The target is a helix-turn-helix transcriptional regulator from Eubacteriales.

Target sequence: MFPHIRSLREDRDLTQQQLADYLHISQATYSRYENGEMNIPNLTLKRLALFYNVSIDYLLEEEEDKT

Starting nanobody binder, numbered sequentially along the chain: QVQLQESGGGLVAAGGSLRLSCAASGNIDRIIIMGWYRQAPGKERELVASIFIFGNTNYADSVKGRFTISRDNAKNTVYLAMASLKPEDTAVYYCAASYGALTRSSLYRASGYDYWGQGTQVTVSS

Modelled complex:
Amino acid sequence: MFPHIRSLREDRDLTQQQLADYLHISQATYSRYENGEMNIPNLTLKRLALFYNVSIDYLLEEEEDKT
Amino acid sequence: QVQLQESGGGLVAAGGSLRLSCAASGNIDRIIIMGWYRQAPGKERELVASIFIFGNTNYADSVKGRFTISRDNAKNTVYLAMASLKPEDTAVYYCAASYGALTRSSLYRASGYDYWGQGTQVTVSS
């Protein structure tokens, strides 16, 4: 689960369909990437990092573990 | 590095129309949002309109229904069609660009934009 990918989109009032269109993939595929149900290809991560102007490391930060 | 060049400003009578153009050059493949700001004497710069690379747009309430922003992706040029112009539209109009998609709050702040043009004067006579 990559919470930053979802929050980056929602904070900008963008839909999953808009991101899917930008990435030239289906909305279903984008949803699977955003929910962590599929591995995100390296090129897709690069495009997301450029789109949001953030690092790939930030995109790949996972939910905080509670210990 | 991005360069923004505005054109199309000038003097126009109230009720008239004008179209501004902003051509982007340089490292433009990372530009996600372009937009227009304006600044009247003694006032802060304010958003007029913005457009995402997807084509979705945002407008200031004061210009809704009168101004239309559009983008020609092949020319990397953004246009502002201004109709029904009023004397209160008199300002220097600035083109701005951002490398990243801006949050809803940052979209309305000049600090969210990375690059600026030199400005073009629009004067609307009564």

Every structure and binding outcome described here is computed rather than measured.

The first trial pairs I53->N in the binder's CDR2 with A101->Y in CDR3. The starting design, which serves as the parent sequence, cannot be placed reliably on the target, so what these residues touch is unknown. Think of the pair as a predicted downgrade to binding. The variant has no dependable pose either, and the loss of a hydrophobic side chain cannot be separated from the addition of a bulky ring.

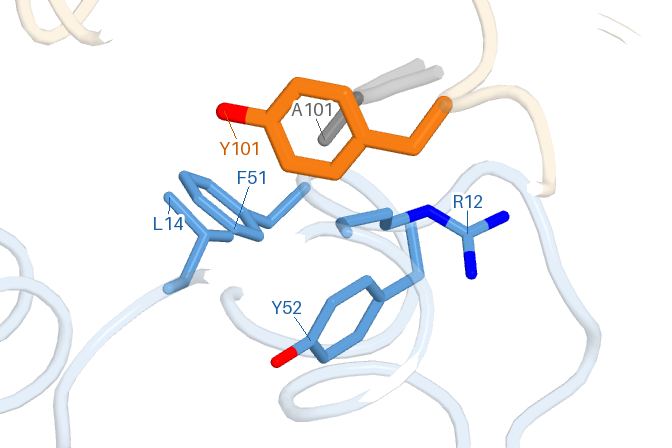
Binder edit A101->Y, with the old side chain in gray, the new one in orange and target residues R12, L14, F51 and Y52 in blue. In every panel, a dashed line is a polar contact in that particular model; the description keeps to bonds found in a majority of the models.

Trial 2 makes A101->H alone, replacing the same small CDR3 residue. Where this edit is made, the binder's predicted affinity slips. A ring may be too large for the position, though the placement is too uncertain to show a clash.

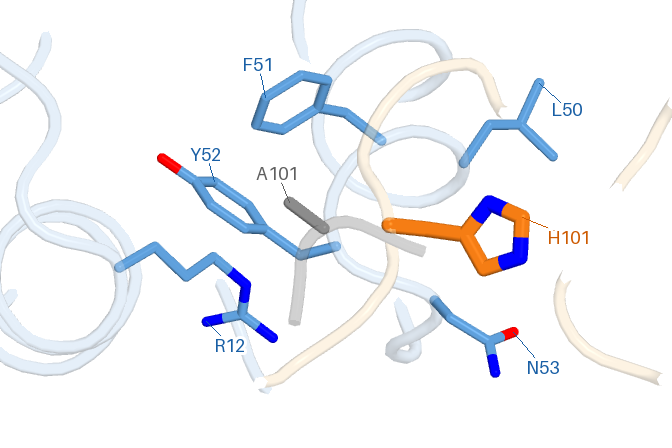
Binder edit A101->H with target residues R12, L50, F51, Y52 and N53.

Trial 3 replaces two CDR2 rings of unknown contacts, through F52->L and F54->R. This variant is expected to leave the binder less able to bind the target. Its pose remains unsettled. Lost aromatic surface or the added positive charge could be responsible.

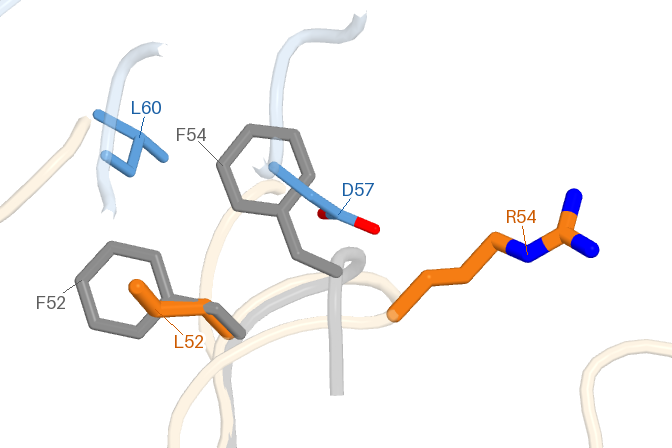
Binder edits F52->L and F54->R, with the old binder laid onto the new pose and target residues D57 and L60 drawn.

Trial 4 combines L102->Q and T103->Y, neighbors in CDR3 with no established partners on the target. Relative to the parent sequence, the edits make the modelled interaction weaker. One adds polarity and the other bulk, but there are no trustworthy contacts to explain the result.

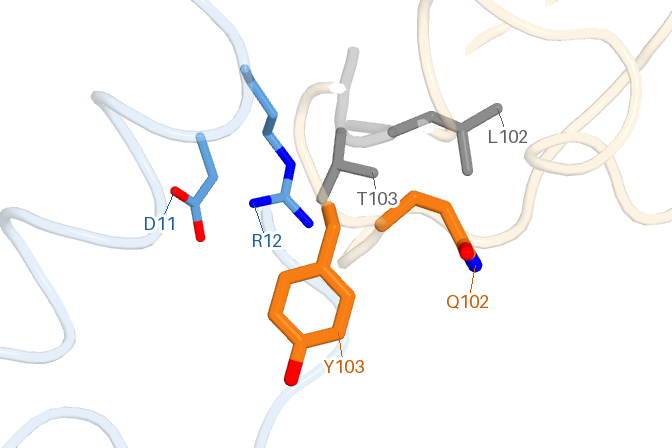
Binder edits L102->Q and T103->Y with target residues D11 and R12.

Trial 5 returns to the CDR3 alanine with A101->V. Think of this edit as a computed downgrade to binding. The pose is again uncertain, but valine, histidine and tyrosine (the last in a paired edit) have now all appeared here in poorer variants. A reasonable inference is that position 101 has little room beyond a methyl group.

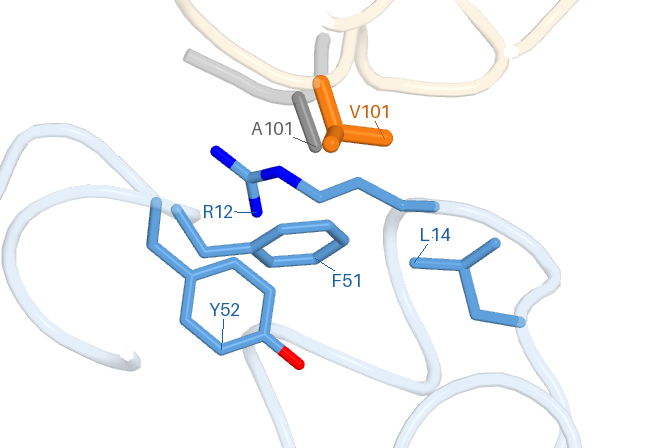
Binder edit A101->V with target residues R12, L14, F51 and Y52.

Trial 6 moves to CDR1 with R30->Q, replacing an arginine whose contacts are undetermined. With this edit, the binder's predicted affinity is roughly preserved. No clear pose emerges, and the positive charge seems to matter little. The starting design remains the parent sequence.

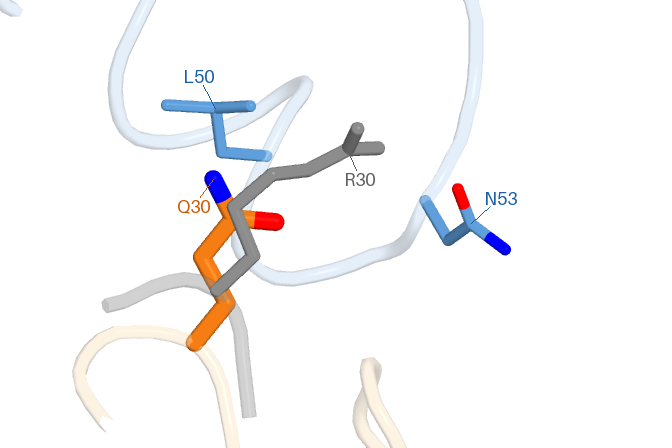
Binder edit R30->Q with target residues L50 and N53.

Trial 7 enlarges two CDR2 residues, still without known partners, through F52->W and I53->Y. The variant is predicted to leave the binder about as able to bind the target as before. Larger rings may be tolerated here, although that says little when neither design docks convincingly. Neither edit is kept.

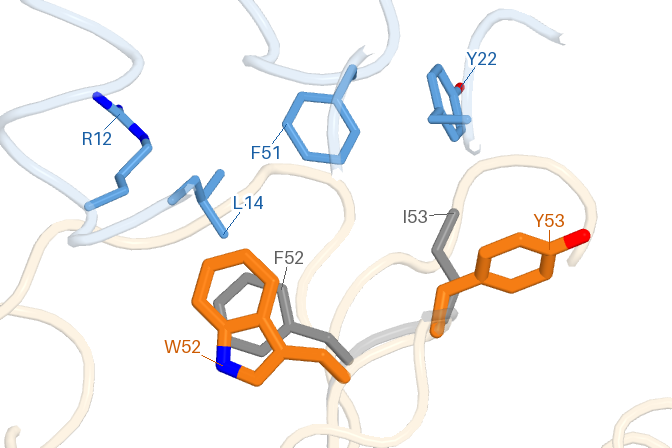
Binder edits F52->W and I53->Y with target residues R12, L14, Y22 and F51.

Trial 8 applies Y99->L and Y108->R to two CDR3 tyrosines whose contacts are likewise unknown. Relative to the parent sequence, the pair makes the predicted interaction stronger. The binder now has an interpretable pose, in which L99 grazes target L50 and R108 makes no lasting contact. Since the new side chains touch so little, removing a ring may help CDR3 settle against the target, but neither edit can be credited alone. Both enter the parent sequence.

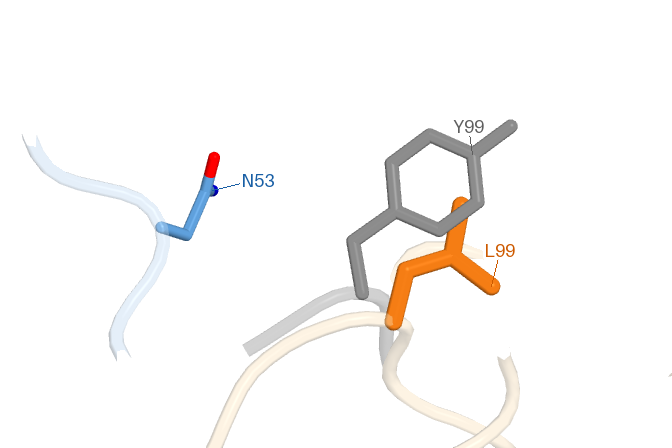
Binder edit Y99->L with target residue N53.

Trial 9 introduces two acids, F52->D in CDR2 and S106->E in CDR3. In the parent sequence, F52 rests against target L14, while S106 has no consistent partner. Think of the pair as a large upgrade to predicted binding. D52 only brushes L14, and E106 just reaches target R12. Negative charge near that arginine may help, or a smaller residue at 52 may let the neighboring loops fit better. Such light contacts do not account for the size of the gain. Both edits are carried forward.

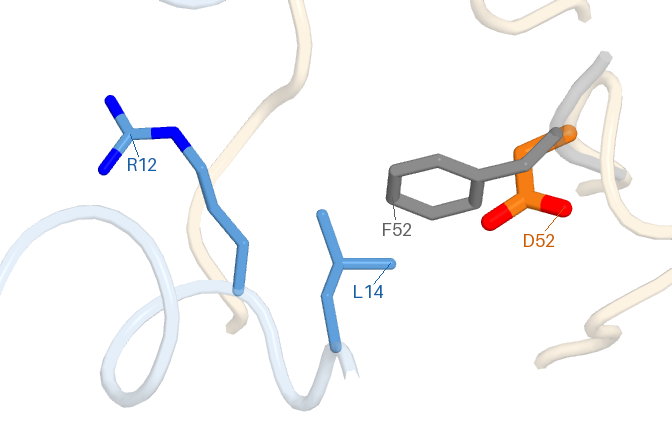
Binder edit F52->D with target residues R12 and L14.

Trial 10 makes G100->N in CDR3, where the glycine lightly touches L50 and F51 on a target helix. Where this edit is made, the binder's computed affinity climbs. N100 forms a hydrogen bond to the backbone of target L50 and lies against N53 in the adjoining loop. Backbone carbonyls near the end of a helix often lack partners, so an amide side chain plausibly suits this spot. The edit joins the parent sequence.

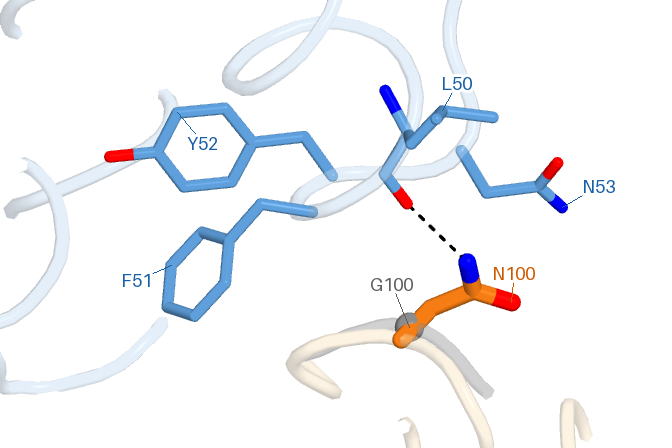
Binder edit G100->N with target residues L50, F51, Y52 and N53.

Trial 11 makes D114->N, at a CDR3 position with no regular contact with the target. The variant is expected to leave the binder about equally able to bind. N114 also stays out of the interface, which probably explains why removing the charge matters so little. The edit is set aside.

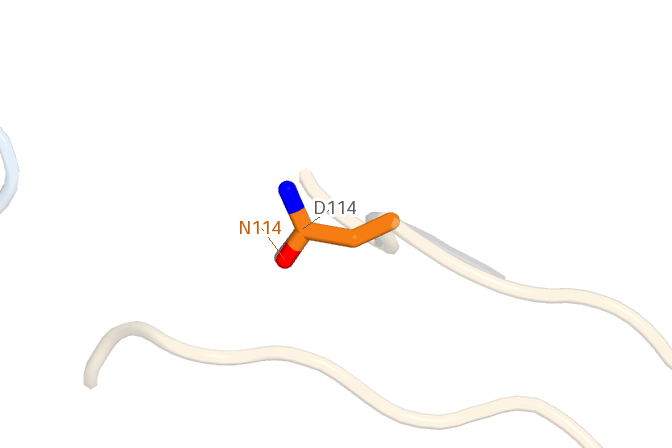
Binder edit D114->N, with no target residue close enough to draw.

Trial 12 combines M34->T in CDR1 with G112->R in CDR3. Neither old residue steadily engages the target. Relative to the parent sequence, the edits make the modelled interaction neither clearly stronger nor weaker. The new side chains find no partners, although elsewhere binder E106 gains a salt bridge with target R12. An extra contact in a model need not improve the design, and the parent sequence stands.

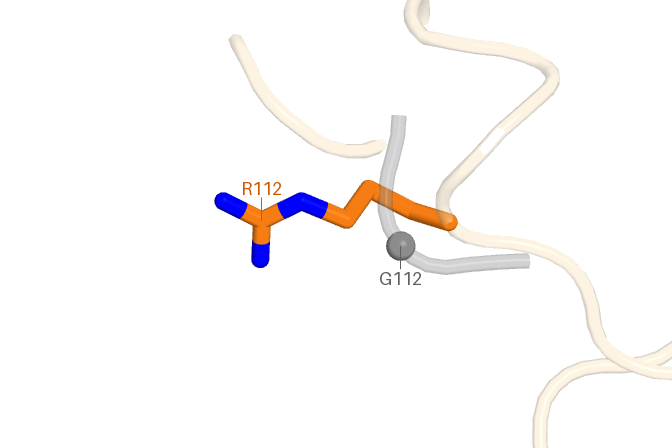
Binder edit G112->R, with no target residue within drawing distance.

Trial 13 pairs G112->R with S105->R, both at CDR3 positions lacking a stable target contact. Think of the pair as neutral for predicted binding. Neither arginine holds on to the target, and the bridge between binder E106 and target R12 appears again. Salt bridges often repay little more than the cost of stripping water from their charges, which may be the case here. Neither edit is retained.

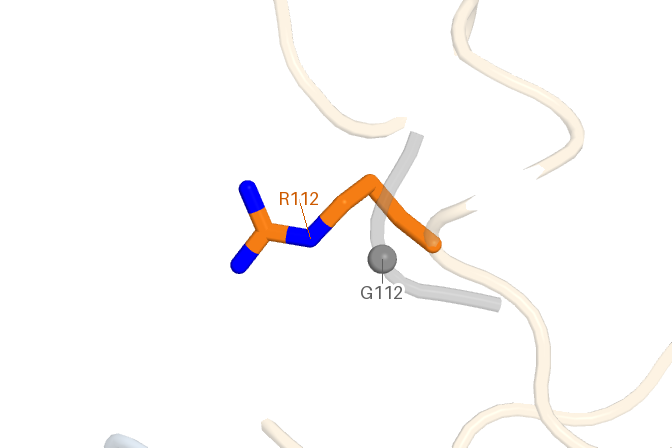
Binder edit G112->R, with no target residue near enough to appear.

Trial 14 makes D52->M in CDR2 and R104->Y in CDR3. D52 only skims target L14. R104 hydrogen-bonds to the backbone of target E10, shares a backbone-to-backbone hydrogen bond with D11, lies against D11 and D13, and forms a salt bridge with D13. Where these edits are made, the binder's predicted affinity falls sharply.

M52 now presses against L14, but Y104 keeps none of the arginine's contacts. Binder N56 also loses its hydrogen bond to target Q18, and binder A101 its packing against target R12. Losing the arginine is the likely main cause, since a neutral ring is a poor substitute for a flexible positive charge on an acidic patch. However, the trial also removes D52, which arrived with a large predicted gain, so the blame may be shared. Both edits are dropped.

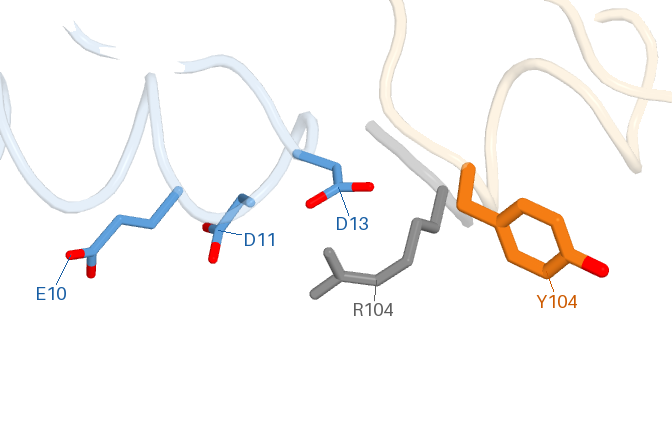
Binder edit R104->Y with target residues E10, D11 and D13.

Trial 15 tests G112->R by itself, replacing the CDR3 glycine that has no steady partner. The variant is predicted to leave the binder's hold on the target much as it was. R112 makes glancing contact with target N53, and binder E106 again bridges to target R12. That bridge accompanies every variant containing this edit, perhaps through a small loop shift, yet brings no evident benefit. The parent sequence is unchanged.

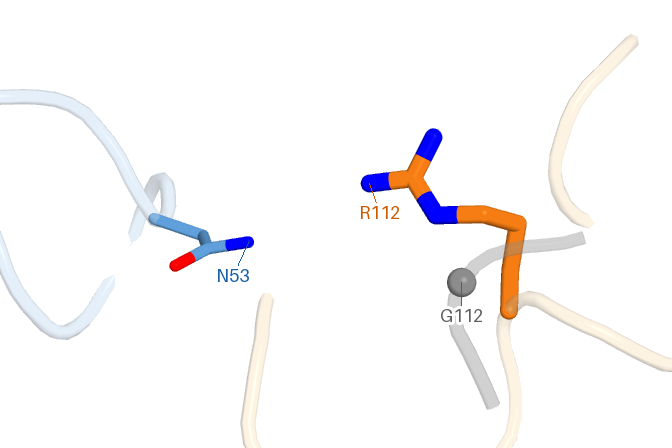
Binder edit G112->R with target residue N53.

Trial 16 combines I53->F and F54->Y in CDR2. I53 leans on target Y22, while F54 nestles among target L14, Q18, Y22 and F51. Relative to the parent sequence, the pair makes the computed interaction weaker. F53 reaches both Y22 and F51. Y54 keeps Q18 and gains packing and a hydrogen bond with target D21, but gives up L14, Y22 and F51. Its hydroxyl may draw the ring from a hydrophobic patch toward a polar partner, though the added bulk at 53 could also displace it. The edits are discarded.

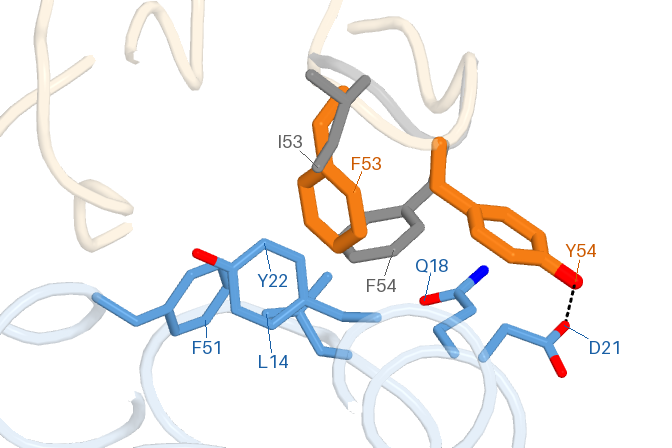
Binder edits I53->F and F54->Y with target residues L14, Q18, D21, Y22 and F51.

Trial 17 makes S105->R and R109->L, at CDR3 positions that do not consistently meet the target. Think of these edits as neutral for modelled binding. Neither replacement gains a lasting contact, so moving a positive charge along this part of the loop probably goes unfelt at the interface. They are not carried forward.

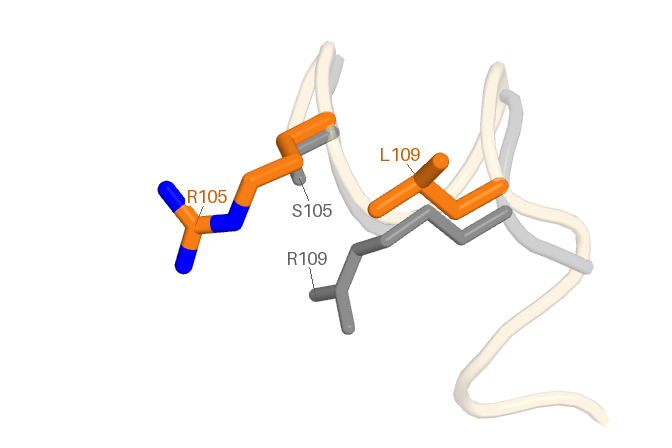
Binder edits S105->R and R109->L, with no target residue close enough to show.

The best design overall is the parent sequence established in trial 10, carrying F52->D, Y99->L, G100->N, S106->E and Y108->R. It is predicted to bind far better than the starting design, and its interface is modelled with confidence.

Final sequence: QVQLQESGGGLVAAGGSLRLSCAASGNIDRIIIMGWYRQAPGKERELVASIDIFGNTNYADSVKGRFTISRDNAKNTVYLAMASLKPEDTAVYYCAASLNALTRSELRRASGYDYWGQGTQVTVSS

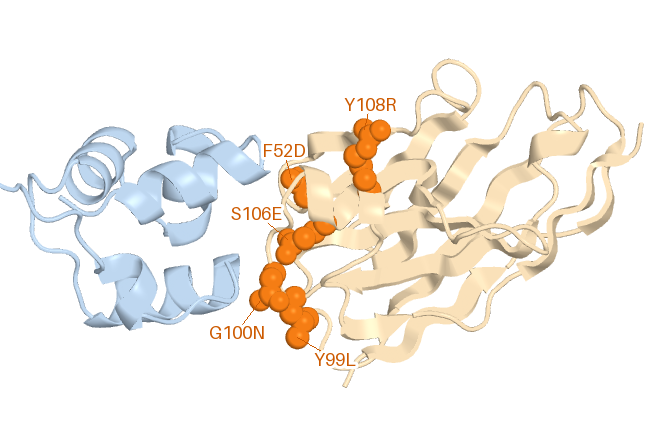
The whole final complex, with the target in pale blue, the binder in pale orange and the side chains that differ from the start as orange spheres.

The predictions favor a binder that covers the target's hydrophobic patch with nonpolar side chains. Binder I32 in CDR1 meets target Y22 and F51, I53 meets Y22, and F54 sits among L14, Q18, Y22 and F51. Beside them, the polar amide of binder N56 suits a hydrogen bond with target Q18.

In CDR3, they favor an asparagine at 100 to bond with the backbone of target L50, and a small residue at 101. Binder A101 lies against target R12 and F51 and hydrogen-bonds to both through its backbone, a close approach that may explain why larger residues fare poorly in the starting design. Binder T103 adds packing against R12, and a long, positively charged arginine at 104 matches the target's acidic E10, D11 and D13. Leucine at 99 with arginine at 108, and acids at 52 and 106, are favored as pairs despite making little direct contact.

The predictions argue against enlarging binder position 101 and, on the evidence of paired edits, against disturbing I53 and F54, L102 and T103, or D52 and R104. They show no benefit from extra arginines at 105 or 112, and suggest that a new hydrogen bond is a poor trade if it costs the packing against target L14, Y22 and F51.